# Shaping a helical minibinder against an SRPBCC protein

An arginine jutted from a strand at the edge of the binding site, ringed by acidic side chains of the binder. It belonged to the target, an SRPBCC family protein from Ornithinimicrobium sp. HY1793. The binder was an 80-residue, three-helix miniprotein.

Target sequence: MQIERRIETDREAARVFAYLSDFETSTEWDPGAVRTVRESGDGGVGTRYRNTSRFLGRTVEVTYTVVALDPSGHIELRGENSSLVAHDTITVTPDPRGGSTVVYRAQFDFHRGVRLLAPILAIALWQLGNRAARDMREALARL

Starting binder sequence: KSKEELLEEVDEGFKGLLKLIYKIKTGGKVDEPPEEVQKIIEKLTKKVMKVAKGLDKKELDESIDSFVVLYQTLKRMYGV

Co-folded model of the target and the binder:
Amino acid sequence: MQIERRIETDREAARVFAYLSDFETSTEWDPGAVRTVRESGDGGVGTRYRNTSRFLGRTVEVTYTVVALDPSGHIELRGENSSLVAHDTITVTPDPRGGSTVVYRAQFDFHRGVRLLAPILAIALWQLGNRAARDMREALARL
Amino acid sequence: KSKEELLEEVDEGFKGLLKLIYKIKTGGKVDEPPEEVQKIIEKLTKKVMKVAKGLDKKELDESIDSFVVLYQTLKRMYGV
């Protein structure tokens, strides 16, 4: 299962990448629900983070390891625990006019339980995503 | 936790994940989906629960963990 987001910003690419490649920054959004701590490394390949995520009263840990780094704007992390493997990829590219473009990809390889649910989850994501896009277009048409 | 308790967590986790996806796809402004969308979420959840009832406790536990990680990854990616 893969999710991708593309973001355009007027911020300079090196500054954007420095921020996003420091995986501890994920703590800043919802410190009661997400905590990420660097356990080892200096941010280069082999750096390990412990991510703790909370939702619906359940707390889940994932260990993320930096598996590839290009300081010019590309980082890959592999997250894993007993339930899943996650592959996060962040690419930041400078725009010719001084801004930058971020592409964030997250790919999940789920273990047995979610693998049996995955076909329904895929249908749900597709159907609900199409309905949300339609509802947004209709709301915008009424402005 | 009993199997029934784990099934309740799957139900709530799946619904929460679908509500987040709707919020994301509508530009992050909607916390509570419209009634028509809630009915769609309910129908999809019933389909998931039919499969989930055939899973053992370990499989249910892994599914809930995966929903938690997916939920928080989506929030990080989309800033919601």

All structures were computed, and each effect reflects a model's assessment of the interface, not a measurement.

Binder helices 1 and 2 lay against the target's helical surface from Leu116 to Asp135. Helix 3 ran from that arginine, Arg58, toward the target's first strand. Mutations always refer to the binder, and each design was made from, and compared with, the best so far, called the baseline.

## Contacts along helices 1 and 3

The first design carried p.Thr26Met + p.Glu62Pro. Thr26 had rested against the target's Ala132, and Glu62, early in helix 3, against its Ser83. The design ranked far lower and was discarded. No reliable bound arrangement emerged. Proline lacks the backbone hydrogen that a helix needs and may have distorted helix 3, although the methionine could also have contributed.

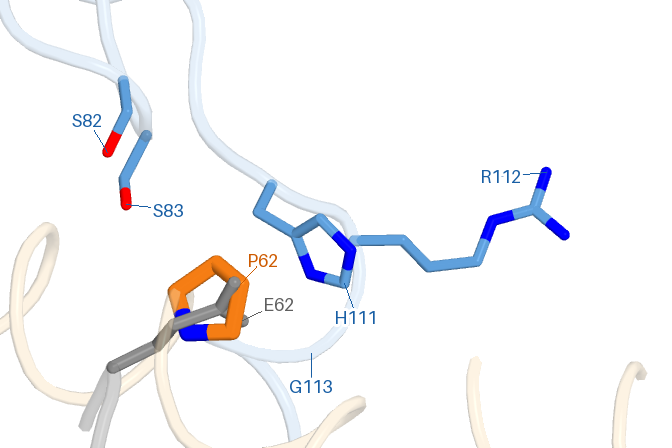
The p.Glu62Pro site near target Ser83 and His111, with the old side chain gray, the new one orange and target residues blue. Here and below, any dashes link polar atoms that lie close in one sampled model; the text goes by what most predictions agree on, which may be fewer bonds.

In p.Leu18Tyr + p.Gly79Ser, the helix 1 leucine had contacted target Ala124 and Leu128, while the tail glycine had grazed target Arg5. Predicted binding was essentially unchanged, and the baseline stayed. Tyr18 hydrogen-bonded to target Gln127 and Ser79 reached target Trp29, but binder Tyr22 lost its hydrogen bond to target Asp135. Gains and losses may have cancelled.

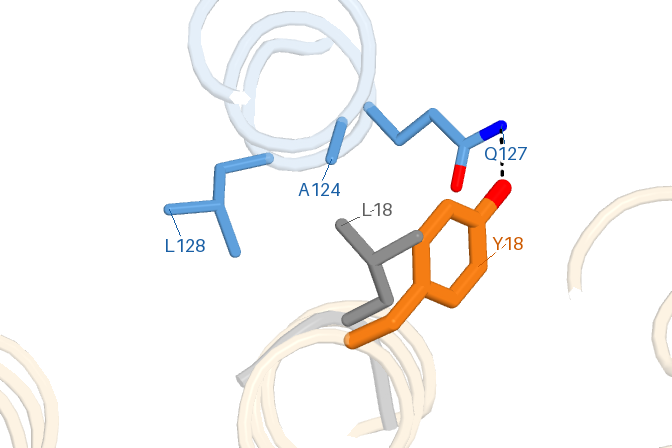
The p.Leu18Tyr mutation beside target Ala124, Gln127 and Leu128.

Next came p.Leu17Glu + p.Ser66Gln. Leu17 in helix 1 had only brushed target Leu121, whereas Ser66 in helix 3 sat against target Phe110 and Val114. The pair performed comparably in silico and was not kept. Glu17 met target Phe55, and Gln66 hydrogen-bonded to the target backbone at Ser83 and His111. The loss of binder Glu9's salt bridge to target Arg58 possibly offset these additions.

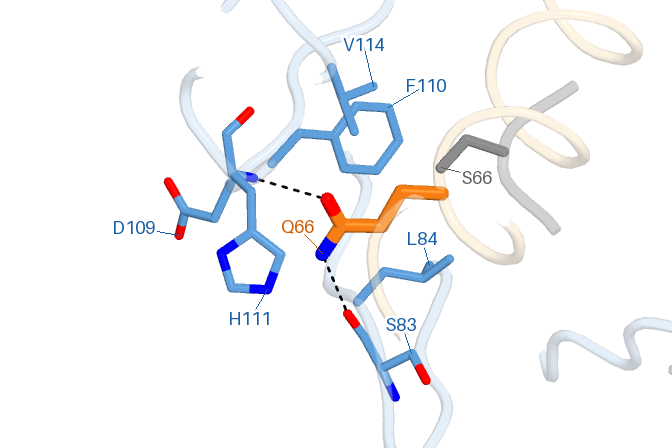
The p.Ser66Gln mutation among target Ser83, Phe110, His111 and Val114.

The design p.Glu12Arg + p.Ile64Leu altered a helix 1 glutamate that skimmed target Leu56 and a helix 3 isoleucine that leaned on target Arg58. It was predicted to improve binding and became the baseline. Both new residues touched the same partners as before, so the contacts did not explain the gain. Leucine suits helices better than isoleucine does, which may have helped, but neither mutation was tested alone.

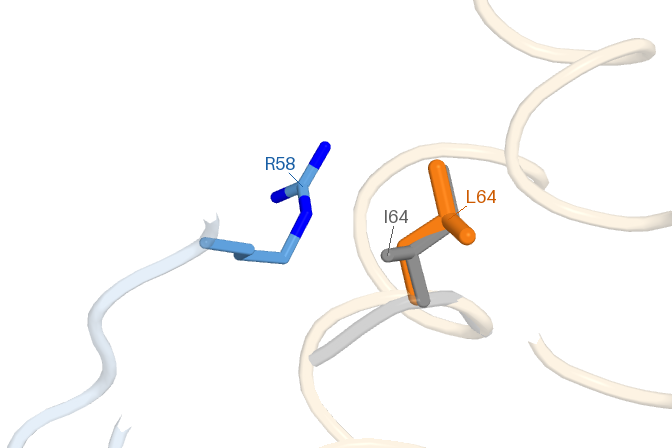
The p.Ile64Leu mutation next to target Arg58.

## The target's first strand and the binder's tail

With p.Leu17Val + p.Met77Val, two side chains shrank. Leu17 had lightly touched target Phe55. Met77, ending helix 3, had contacted target Ile3, Glu4 and Tyr104 and made a backbone hydrogen bond to target Arg5. The ranking hardly moved, leaving the baseline in place. Val17 stayed peripheral and Val77 retained Ile3 and Tyr104. Binder Tyr78 now bonded through its backbone to Arg5, perhaps compensating.

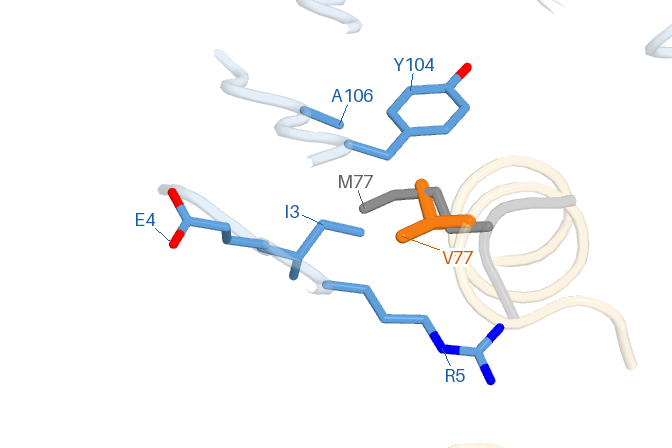
The p.Met77Val mutation against target Ile3, Glu4, Arg5 and Tyr104.

The same methionine was enlarged in p.Met77Trp + p.Val80Tyr, along with a terminal valine that had brushed target Trp29. This design underperformed in silico and was dropped. Trp77 extended its contacts to target Arg105 and Ala106, while Tyr80 found no stable partner. Binder Arg76 lost its hydrogen bond to target Tyr104, suggesting that the bulky ring had displaced its neighbor.

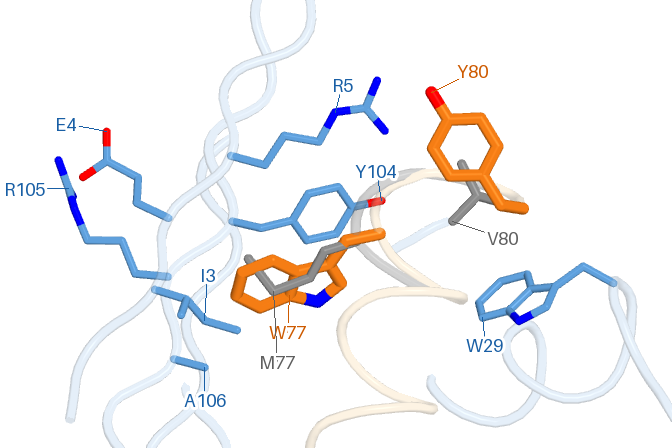
The p.Met77Trp + p.Val80Tyr mutations, with target Ile3, Arg5, Trp29 and Tyr104.

## Charged and polar contacts of helix 3

In p.Leu6Asp + p.Glu59Lys, Leu6 of helix 1 had lain at the fringe of target Arg58, and Glu59, at the start of helix 3, against target Gly113. The pair was predicted to impair binding and was set aside. Asp6 remained marginal, while Lys59 contacted Gly113 and target Arg112. Bringing positive charges together was a plausible cost, and binder Lys75 also lost its salt bridge to target Asp30.

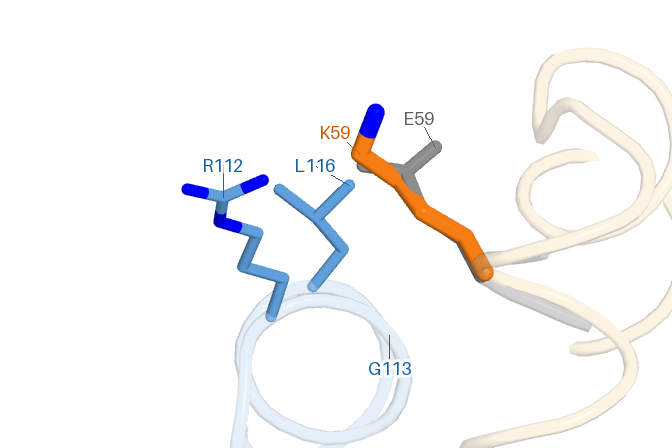
The p.Glu59Lys mutation near target Arg112, Gly113 and Leu116.

The design p.Ile40Val + p.Gln72Gly trimmed a helix 2 residue just within reach of target Leu128 and Arg131. It also removed a helix 3 side chain that touched target Val34 and Ser53 and hydrogen-bonded to the target backbone at Arg54. It ranked level with the baseline, which was retained. Both replacements made only faint contact. The glutamine's bond therefore seemed dispensable, though new helix 1 contacts with target Ala124 and Leu125 may have masked a cost.

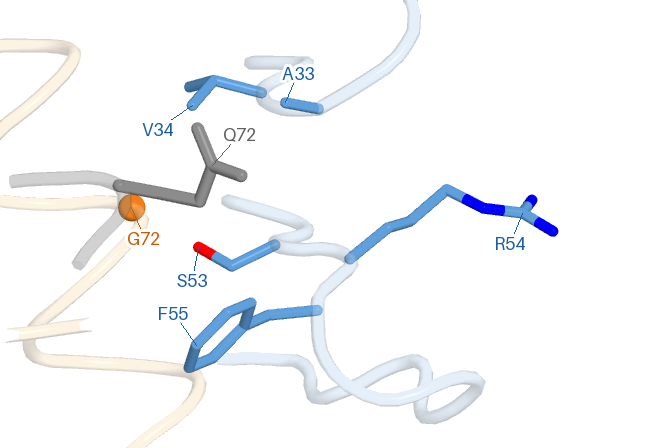
The p.Gln72Gly mutation facing target Val34, Ser53 and Arg54.

The mutations p.Glu59Leu + p.Leu64Asp replaced the glutamate beside target Gly113 and the leucine on target Arg58. The design ranked lower and went no further. Leu59 touched target Arg112 and Gly113, and Asp64 formed a salt bridge with Arg58. That arginine already had acidic partners, so another may have added little while sacrificing a helix-favoring leucine. Losing the acid near Arg112, as in the Lys59 design, was another possible cause.

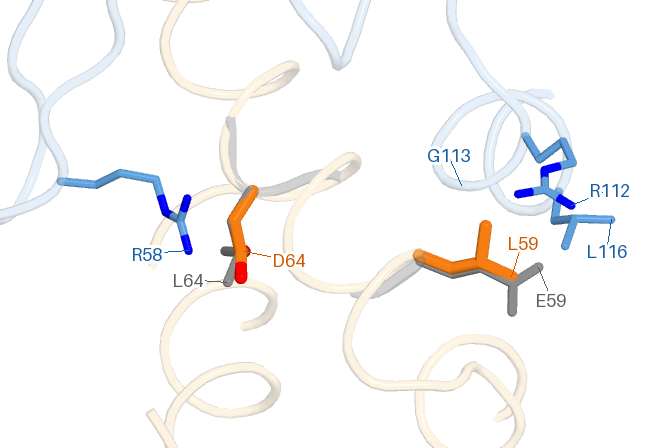
The p.Glu59Leu + p.Leu64Asp mutations, with target Arg58, Arg112 and Gly113.

Farther along helix 3 came p.Tyr71Phe + p.Arg76Pro. Tyr71 had lain against target Phe55. Arg76 had touched target Thr27, formed a salt bridge with target Asp88 and hydrogen-bonded to target Tyr104. Predicted binding fell sharply, and the pair was rejected. Phe71 preserved its aromatic contact, but Pro76 touched only target Trp29. The lost polar network, perhaps compounded by helix distortion, was the likelier cause.

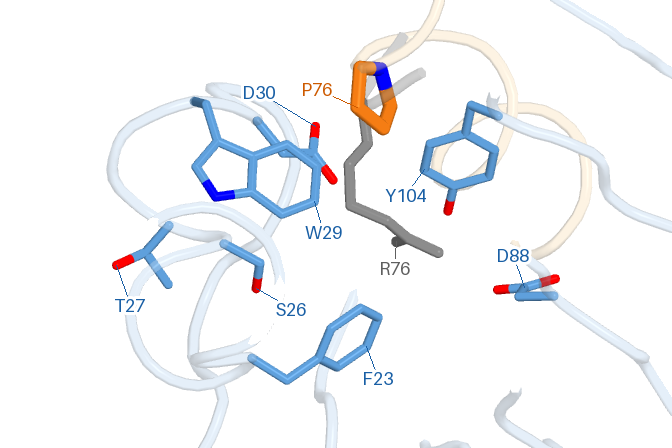
The p.Arg76Pro mutation among target Thr27, Trp29, Asp88 and Tyr104.

## The target's Phe55 and Leu56 edge

In p.Arg12Ile + p.Ser66Val, the arginine had skimmed target Leu56, and the serine had faced target Phe110 and Val114. No appreciable change was predicted, so the baseline stood. Ile12 settled against Leu56, and Val66 added target Leu84. Having accepted both glutamine and valine, position 66 appeared tolerant of polar and nonpolar side chains.

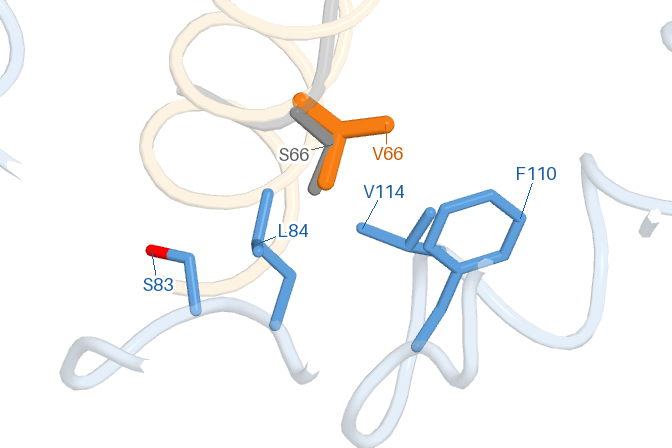
The p.Ser66Val mutation beside target Leu84, Phe110 and Val114.

Both mutations in p.Gly13Leu + p.Lys25Ala lay in helix 1. Gly13 had scarcely reached target Phe55 and Leu56, and Lys25 had made glancing contact with target Gly129, Ala132 and Met136. The design outperformed the baseline in silico and replaced it. Leu13 nestled against Phe55 and Leu56, while Ala25 stayed peripheral. Covering these hydrophobic residues and replacing a flexible helical glycine probably helped, although the alanine's share was unknown.

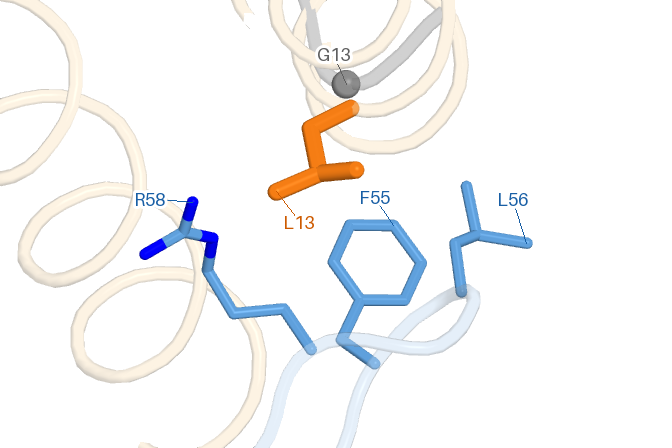
The p.Gly13Leu mutation against target Phe55, Leu56 and Arg58.

## The loop before helix 3 and the helix's middle

The design p.Asp11Glu + p.Leu55Phe changed a helix 1 aspartate with no lasting target contact and a loop leucine that touched target Gly113. Its ranking was similar, and it was not adopted. Glu11 remained unengaged, while the new phenylalanine also reached target Leu116 and Leu117. However, binder Val51 lost Leu116, and binder Ser63 lost its hydrogen bond to the target backbone at Val114, suggesting an even exchange.

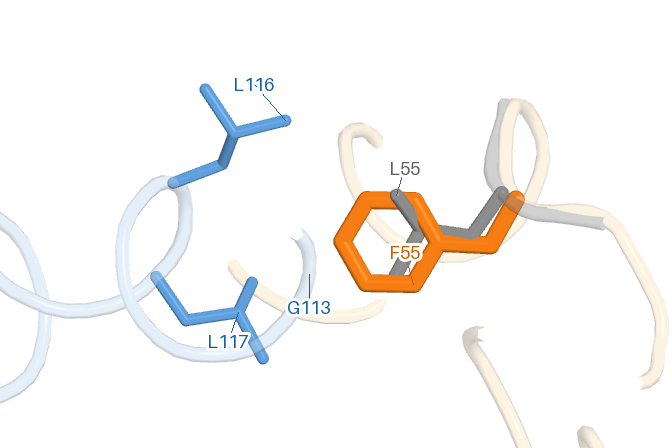
The p.Leu55Phe mutation beside target Gly113, Leu116 and Leu117.

In the middle of helix 3, p.Val69Ala + p.Leu70Met replaced a valine contacting target Val60 and Leu84 and a leucine contacting target Met1 and Phe108. The pair was predicted to weaken binding and was abandoned. Met70 kept its partners and added target Phe110, but Ala69 no longer reached Val60. The smaller side chain may have left a hydrophobic gap, or the flexible methionine may have fitted less snugly.

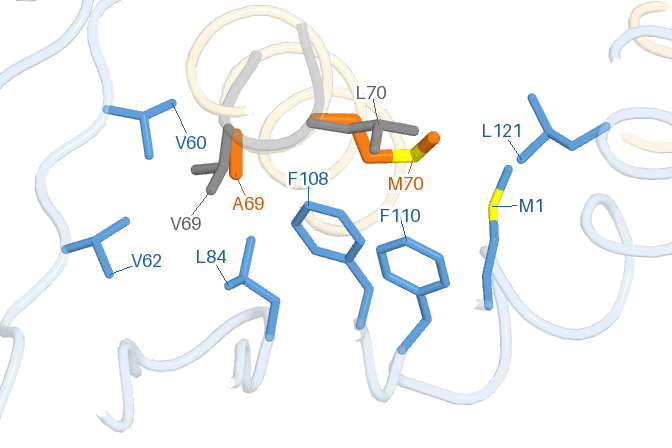
The p.Val69Ala + p.Leu70Met mutations among target Met1, Val60, Leu84 and Phe108.

The loop leucine on target Gly113 changed again in p.Leu55Phe + p.Asp56Ser, together with a neighboring aspartate that had no persistent target partner. The design ranked alongside the baseline without displacing it. Ser56 made no stable contact either. The phenylalanine again gained target Leu116 and Leu117, apparently at the expense of the same binder Val51 and Ser63 contacts.

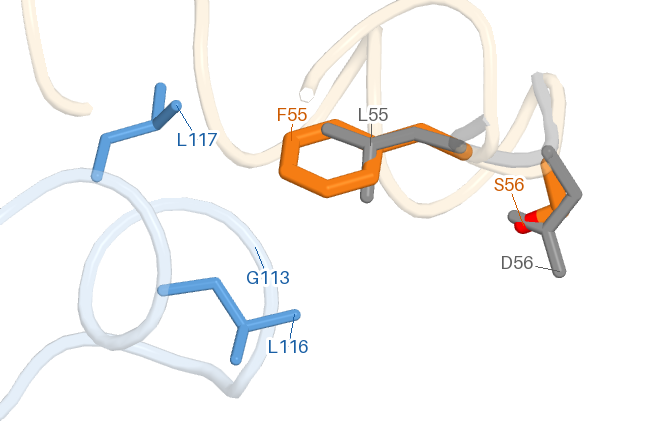
The p.Leu55Phe + p.Asp56Ser design near target Gly113, Leu116 and Leu117.

In p.Leu55Phe + p.Asp61Asn, the same loop mutation accompanied the replacement of a helix 3 aspartate that formed a salt bridge with target Arg58. Predicted binding held steady, and the baseline remained. The phenylalanine repeated its exchange of contacts, while Asn61 hydrogen-bonded to Arg58. Because the loop mutation had looked neutral with other partners, the charge at position 61 seemed unnecessary when a hydrogen bond took its place.

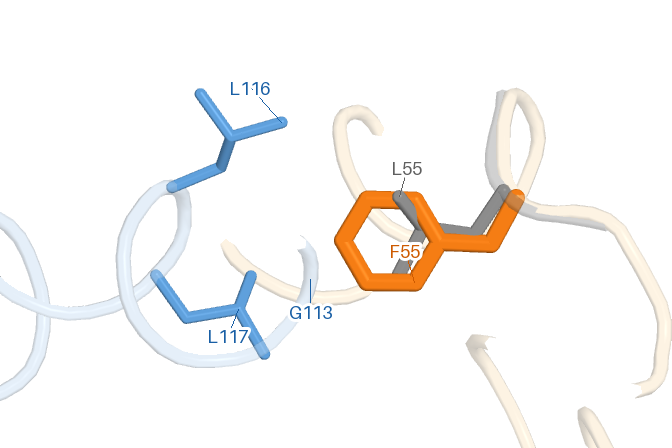
The p.Leu55Phe mutation with target Gly113, Leu116 and Leu117.

## Helix 3 against the target's strands

The design p.Gly16Ile + p.Asp65Trp enlarged two residues. Gly16 in helix 1 had brushed target Phe55. Asp65 had formed a salt bridge with target Arg58, touched target Val60 and hydrogen-bonded to target Ser83. The design underperformed badly in silico and was discarded. The model could not place it with confidence. Tryptophan probably crowded a tight polar site while erasing its bonds, though a clash from Ile16 could not be excluded.

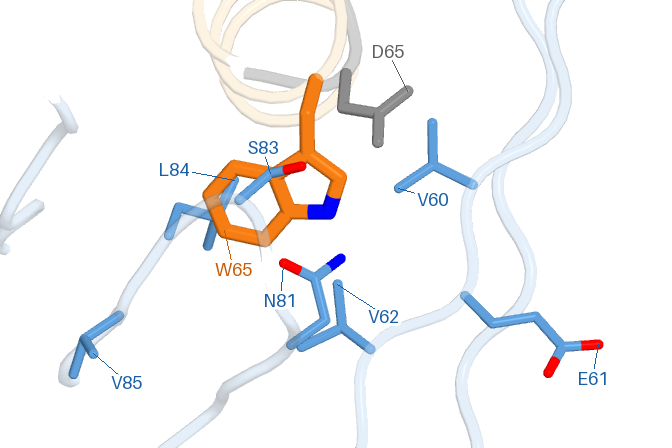
The p.Asp65Trp variant laid onto the earlier design's pose, near target Val60, Ser83 and Leu84.

In p.Gln72Leu + p.Arg76Leu, the glutamine had bonded to the target backbone at Arg54, and the arginine to target Trp29, Asp88 and Tyr104. The design ranked much lower and was not kept. Leu72 touched target Val34 and Ser53, and Leu76 touched Trp29 and Tyr104, but the polar bonds were gone. Glycine had been tolerated at position 72, whereas both designs lacking Arg76 fell steeply, pointing to the arginine as the larger loss.

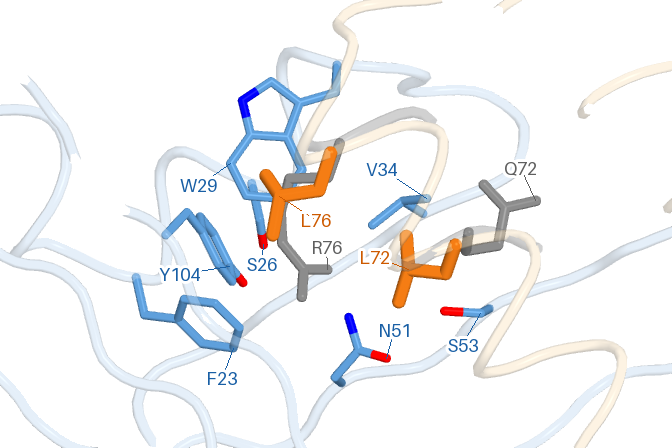
The p.Gln72Leu + p.Arg76Leu mutations among target Trp29, Val34, Ser53 and Tyr104.

## The assembled interface

The best design carried p.Glu12Arg + p.Gly13Leu + p.Lys25Ala + p.Ile64Leu. It ranked higher than the starting binder, and its interface was confidently predicted.

Final binder sequence: KSKEELLEEVDRLFKGLLKLIYKIATGGKVDEPPEEVQKIIEKLTKKVMKVAKGLDKKELDESLDSFVVLYQTLKRMYGV

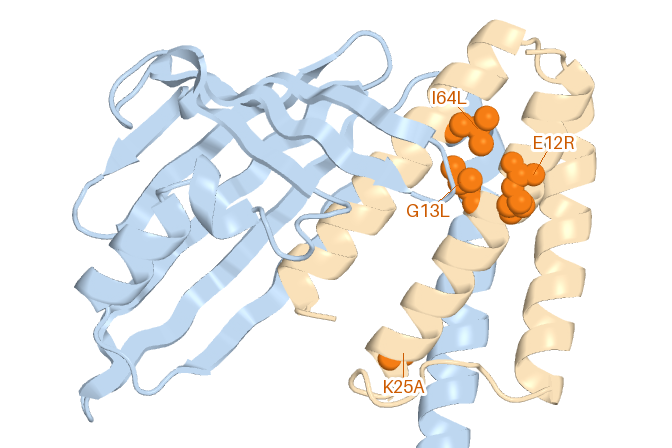
The final complex, with the target pale blue, the binder pale orange and side chains differing from the start as orange spheres.

Because mutations came in pairs, preferences at single positions remained inferences. The predictions favored an interface carried by helix 3, with Arg76 engaging target Asp88 and Tyr104, and a small acid at position 65 between target Arg58 and Ser83. They also favored glutamate at 59 near target Arg112 and leucine at 64 against Arg58.

Elsewhere, the favored side chains were mainly hydrophobic: Val69 and Leu70 against the target's strands, and Leu13 over its Phe55 and Leu56. Binder Leu18, Ile21, Leu44, Val48 and Val51 covered the target's helical surface in the final model. Positions 17, 55, 61, 66 and 72 appeared to allow some variation.

The predictions argued against proline in helix 3, tryptophan at 65 or 77, lysine at 59, alanine at 69 and, above all, replacing Arg76. Extra contacts often brought no predicted gain, particularly when neighboring residues surrendered their own.